# Designing a minibinder for a Streptomyces EfeO-type cupredoxin-like domain-containing protein

Target sequence: MLATACSNGDDQPASPSPAPSSSATAGTQSITMENFAFSPADLQVRPGEKITVVNKDSAAHTVTATEGDTFDTGNIPGGKSGTFTAPAEAGEYAFVCTFHPNMTGTLIVR

Starting binder, 88 residues: DEMEEFKRMFEKIFKQMSEKKKKKYRKVFRKSRKQFYEMYKKLRKNKKNLTPEQREEFKDFAESFISFLKSLGLDYKDFKKFIDDFLN

Structure prediction before any mutation:
């Protein structure tokens, strides 16, 4: 019985790798309005999902679908929140703030 | 008068859009115009006494709308002049 246990593997990287794999979570059900921008600008949700909209700016904002009457929060005053319901039909729905129409986003329903 | 000029400016801008863009943006354009109109009306009544906050809010509105028109390739020069004249 010849067991020569010479293990000198001291080459261990000092860097941990804590990589959570949940960054692709669909259905974040909130939109933050801050600095005249939507965050996230592209939000993926399920049909009929309720979405919370938080206005962190002092200016009023809306989340308004650009085509049809699929959704519109109306005026959300500065520092307030609102909600809307995602369309029942799958698709991509552009939206804007009607106070600041260069403020744009996309709701992806699937 | 100034109210008629305001309405004519927005009508002129909207007419520049293709039929596809008109369908896509009619609701947004109409709501933005109404919101501008209400703000303009309010500020016009006390133009000499605008607070810095009122001036900045109106300017932010105008700059956002100009950026929107630029992104669509629309002529915004008359609108920009109107805003500049009002704030001066």
């Amino acid at each position: 019985m010849l067991a020569t246990a010479c293990s000198n593997g001291d080459d261990q990287p000092a860097s941990p790798s804590p990589a959570p794999s949940s960054s692709a979570t669909a259905g974040t059900q909130s939109i933050t309005m801050e600095n005249f921008a939507f965050s996230p600008a592209d939000l993926q949700v399920r049909p009929g999902e309720k979405i919370t909209v938080v206005n962190k700016d002092s200016a009023a904002h809306t989340v308004t679908a650009t085509e049809g009457d699929t959704f519109d929060t109306g005026n959300i005053p500065g520092g307030k929140s609102g909600t809307f319901t995602a369309p029942a039909e799958a698709g991509e729905y552009a939206f804007v703030c009607t106070f600041h129409p260069n403020m744009t986003g996309t709701l992806i329903v699937r | 008068d100034e109210m008629e000029e305001f309405k004519r400016m927005f009508e002129k801008i909207f007419k520049q859009m293709s039929e596809k863009k008109k369908k896509k943006y009619r609701k947004v354009f109409r709501k933005s115009r109404k919101q501008f109109y209400e703000m303009y009306k309010k500020l016009r009544k006390n133009k000499k006494n605008l607070t810095p906050e009122q001036r900045e809010e109106f300017k932010d509105f105008a700059e956002s709308f100009i950026s929107f028109l630029k992104s669509l390739g629309l002529d915004y020069k008359d609108f920009k002049k109107f805003i500049d004249d009002f704030l001066n």

Nothing here was measured in a laboratory: all structures and effects on binding are a model's predictions.

## Binder contacts around target T98 to N102

What does F65E+F68Y, in the binder's helix 3, do to the starting design, our first reference?

Result: Predicted affinity is lower. Originally both phenylalanines pack against target P101, and F68 also meets N102. The variant cannot be placed reliably on the target. A charge beside the nonpolar proline ring may be costly, but the two mutations cannot be separated.

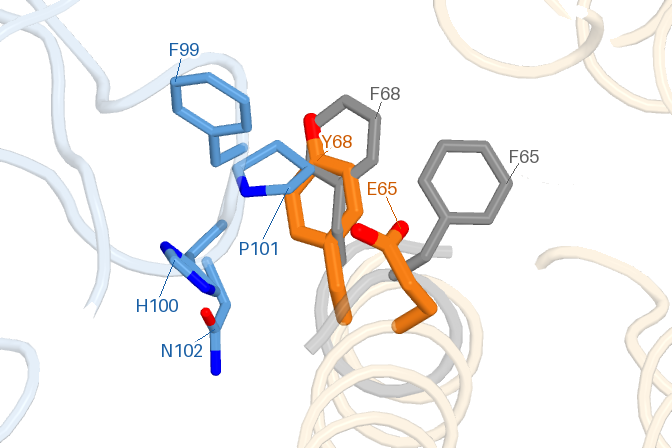
F65E+F68Y overlaid on the earlier pose near target F99 to N102, with old side chains gray, new ones orange and target residues blue. Here and below, any dashes link polar atoms that lie close in one sampled model; the text follows the consensus of the predictions, so the two can differ.

What happens with S32I, in helix 2?

Result: Predicted affinity is higher, and this becomes the reference. Serine hydrogen-bonds to the backbone of target T98, whereas isoleucine packs against T98 and P101. Binder Q35 picks up a bond to that backbone, so the design probably gains nonpolar contact at little polar cost.

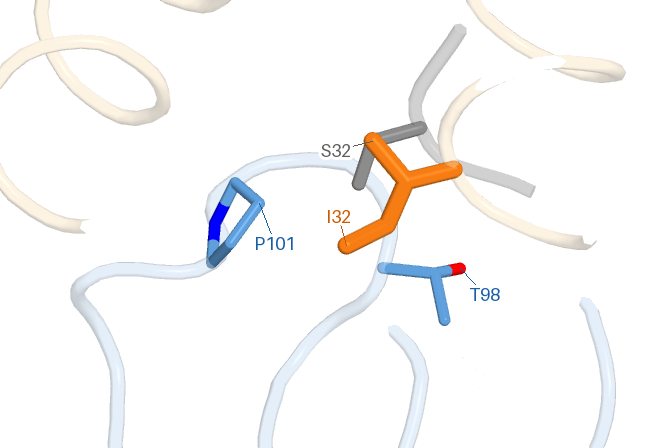
S32I beside target T98 and P101.

How does K27V+F61Y+S64D, spanning both helices, compare?

Result: Predicted affinity is much higher, and all three mutations carry forward. V27 gives up lysine's salt bridge to target D69 but packs on G68 and D69. Y61 stays against target F99, while D64 keeps touching H100 but loses serine's hydrogen bonds to N102. Binder K23 and K24 gain contacts with target E67 and T66, respectively. No single mutation can take the credit.

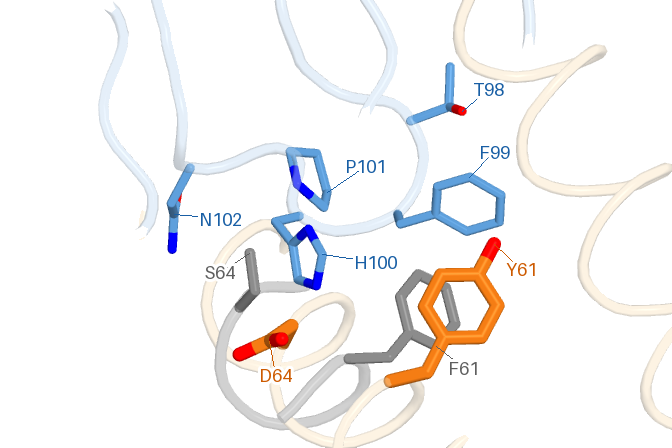
F61Y and S64D near target T98 to N102.

What does Q35E do in helix 2?

Result: Predicted affinity is much lower, with no dependable pose. Glutamine hydrogen-bonds to both the side chain and backbone of target T98 and rests against F99. Glutamate is similar in shape but cannot donate a hydrogen bond, which may be what this site needs.

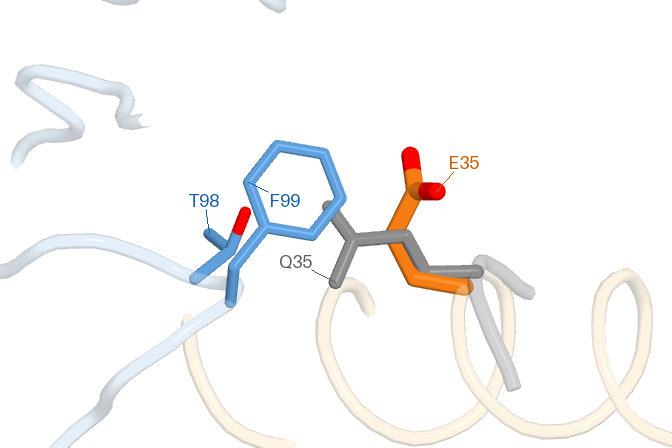
Q35E beside target T98 and F99.

And Q35K, with the opposite charge?

Result: Again predicted affinity is much lower and the pose is uncertain. Lysine can donate hydrogen bonds but cannot accept them. Together, these designs suggest that target T98 and F99 suit a neutral amide better than either charge.

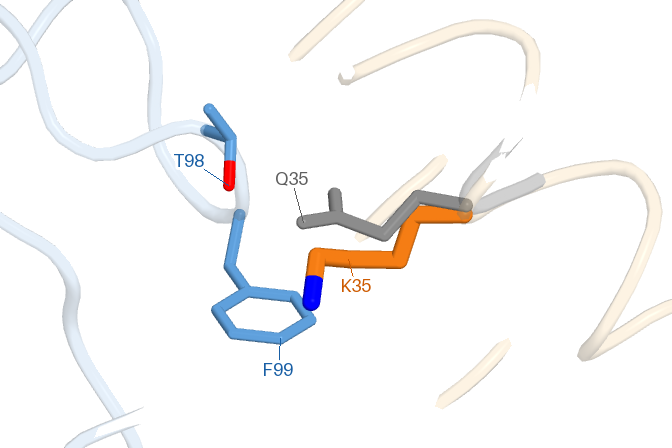
Q35K overlaid on the earlier pose beside target T98 and F99.

What follows from D64S+F68W in helix 3?

Result: The pair gives higher predicted affinity and enters the reference. The restored serine touches target H100, as aspartate did. Tryptophan reaches both P101 and N102, where phenylalanine in the previous reference met only P101. The broader ring may cover this loop better, though removing the charge could also contribute.

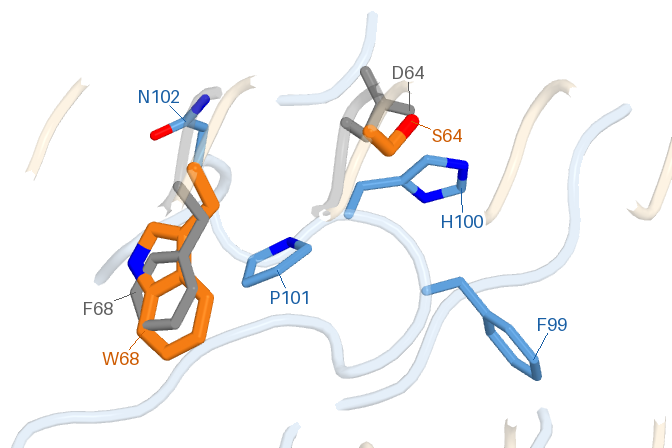
D64S+F68W near target F99 to N102.

How does the binder respond to V27K+Y61M?

Result: Predicted affinity is lower. Position 27 still packs on target G68, and position 61 on F99. However, binder K24 and V28 lose backbone hydrogen bonds with target T66, and Q35 swaps its bond to the T98 backbone for one to F99. The helices may sit less favorably, through either mutation.

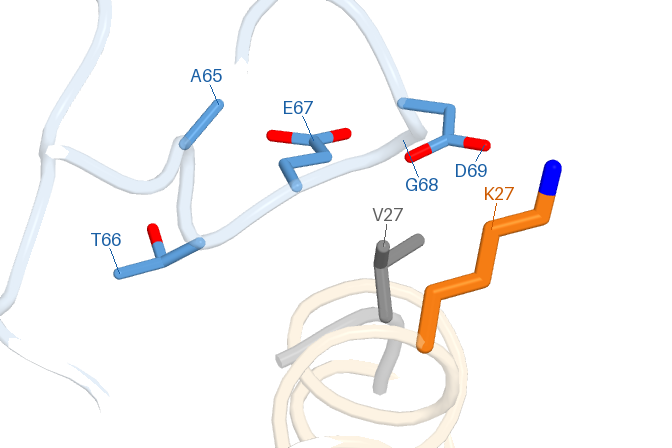
V27K beside target A65 to D69.

What about F65L, in helix 3?

Result: Predicted affinity is higher, making this the new reference. Phenylalanine only grazes target P101, while leucine packs against it. Binder Y61 and S64 also gain hydrogen bonds to the backbones of target T98 and F99, respectively. The smaller hydrophobic side chain may let the helix settle better.

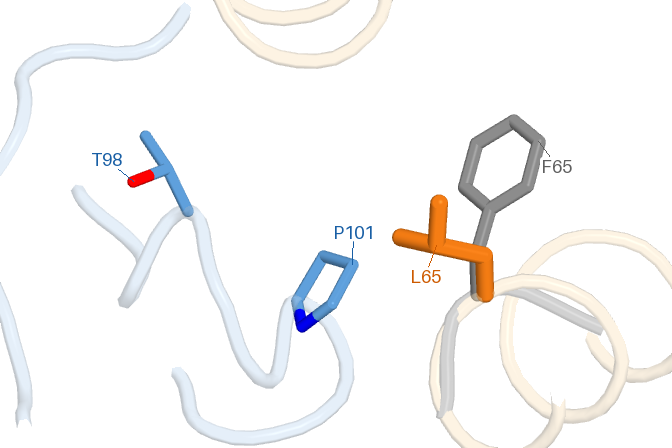
F65L near target T98 and P101.

## Binder contacts around target T66 and P101

Does K24R, in helix 2, make a difference?

Result: Predicted affinity is essentially unchanged, so K24 stays. Arginine keeps the backbone hydrogen bond to target T66, although the one with E67 disappears. Both bonds use the binder's main chain, which may explain why a similar side chain is tolerated.

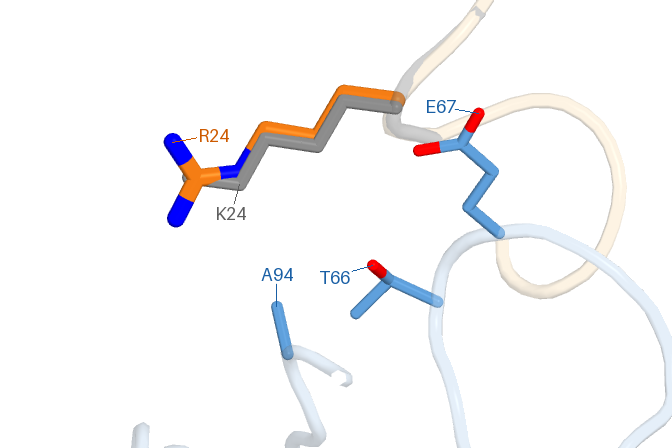
K24R near target T66, E67 and A94.

Where does Y25Q+S64D+L65N lead?

Result: It leads to much lower predicted affinity. Q25 hardly reaches target T66, where tyrosine packed, and N65 only brushes F99 and P101. D64 touches target H100 but lacks serine's bond to the F99 backbone. Binder K24 also loses its backbone bonds. Lost packing is a plausible cause, especially as D64 appeared in an earlier improvement.

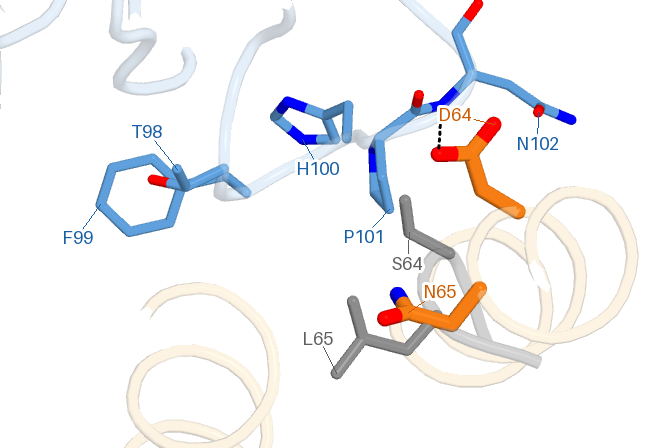
S64D and L65N near target T98 to N102.

What is the effect of R26K, in helix 2?

Result: Predicted affinity stays about level, and R26 is retained. Arginine just skims target T66, and lysine skims T66 and E67. Exchanging positive residues at the edge of the interface appears to matter little.

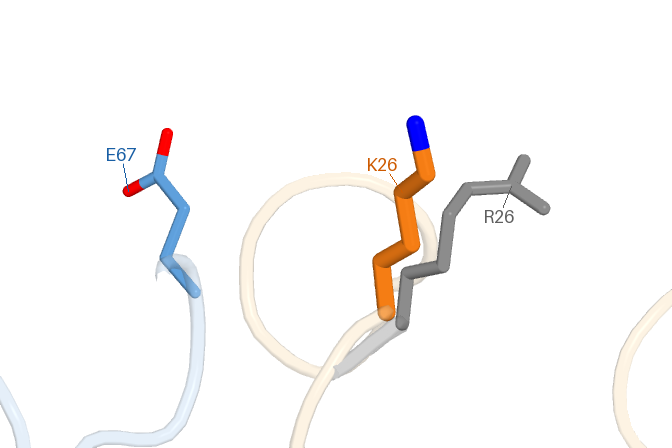
R26K near target E67.

How does K24R+Y25Q+V28T fare, all within helix 2?

Result: Predicted affinity is much lower, and no reliable pose emerges. In the reference, all three positions contact target T66, with Y25 and V28 packing against it. K24R alone was neutral, so suspicion falls on the more polar replacements at 25 and 28, separately or together.

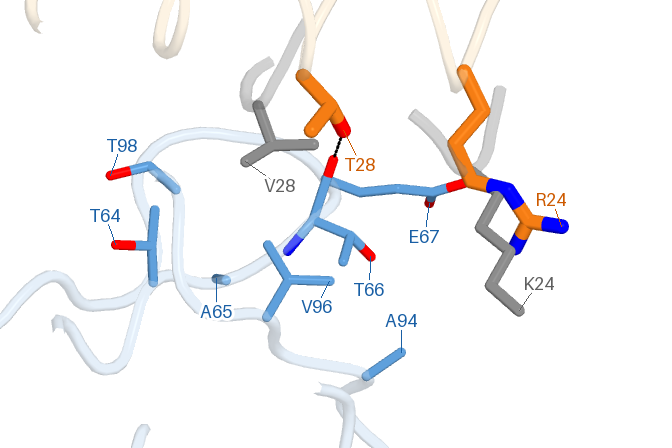
K24R and V28T near target T64 to E67, A94, V96 and T98.

What comes of Y25L+R26Q+W68F?

Result: This design has much lower predicted affinity. Neither L25 nor Q26 holds a steady contact, and binder K24 loses its bonds with target T66 and E67. F68 still packs on target P101 and N102. The contacts point toward the loss of Y25, though they cannot isolate it.

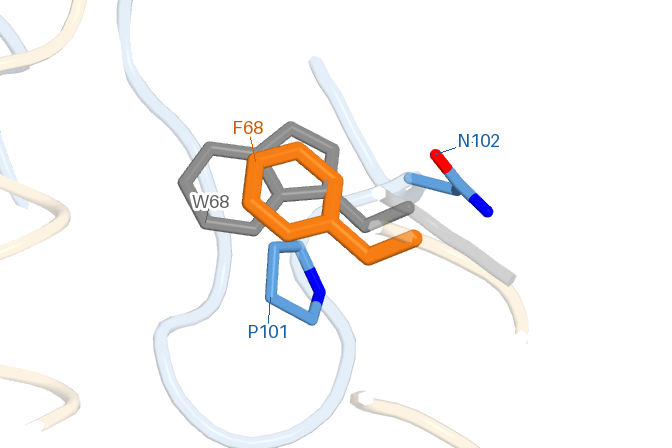
W68F beside target P101 and N102.

## Helix 2 against target T66 and T98

What if the mutation is Q35V?

Result: Predicted affinity is much lower. Valine still packs on target F99 but forms neither of glutamine's hydrogen bonds to T98, and binder K24 loses its backbone bonds too. Nonpolar contact alone seems insufficient here.

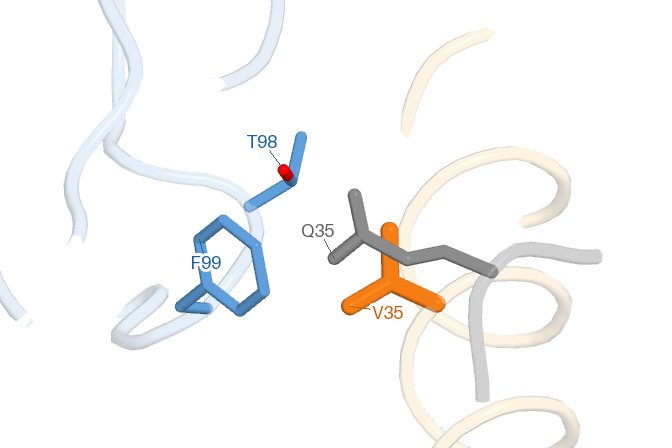
Q35V beside target T98 and F99.

How much does V28A change?

Result: The model predicts much lower affinity. Alanine keeps both the packing and the backbone bond with target T66, so these contacts do not explain the drop. Binder Y61 and S64 lose their bonds to the target backbone, hinting that valine's bulk helps position the whole binder.

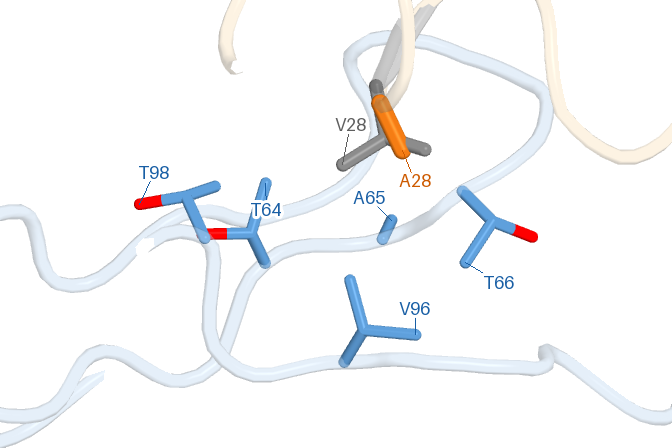
V28A near target T64 to T66, V96 and T98.

What does I32L+Q35M bring?

Result: Predicted affinity is much lower. Leucine keeps isoleucine's contact with target P101 but loses T98. Methionine touches target F99 without glutamine's hydrogen bonds. Every other replacement of Q35 also fared poorly, so the cost of I32L itself is unknown.

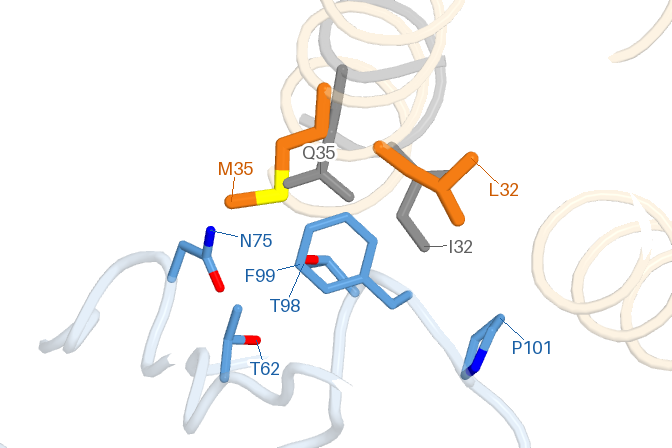
I32L+Q35M near target T62, N75, T98, F99 and P101.

## The whole interface

The best design carries K27V+S32I+F61Y+F65L+F68W. Its predicted affinity is much higher than the starting binder's, and its interface is modelled with confidence.

Final sequence: DEMEEFKRMFEKIFKQMSEKKKKKYRVVFRKIRKQFYEMYKKLRKNKKNLTPEQREEFKDYAESLISWLKSLGLDYKDFKKFIDDFLN

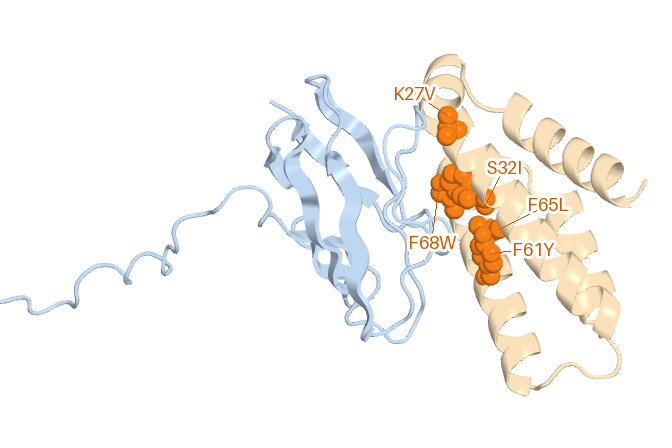
The final complex, with the target pale blue, the binder pale orange and side chains that differ from the start as orange spheres.

Along target T98 to N102, the predictions favor hydrophobic packing alongside neutral hydrogen bonds. Binder Q35 supplies an amide for T98, while I32 and L65 fit against P101, and each of these choices is supported by a single mutation. Binder W68 covers P101 and N102, Y61 packs on F99 and bonds to the T98 backbone, and small, polar S64 bonds to the F99 backbone. The evidence for these three comes only from combined mutations.

Along target T66 to D72, the predictions favor binder V28 and probably aromatic Y25 against T66, with V27 beside G68. Binder K31 forms salt bridges with target D69 and D72, though it was never varied. Positions 24 and 26 each accept lysine or arginine.

The predictions argue against replacing the binder's Q35 amide or shrinking V28 and, less directly, against removing Y25 or putting a polar or charged side chain at position 65.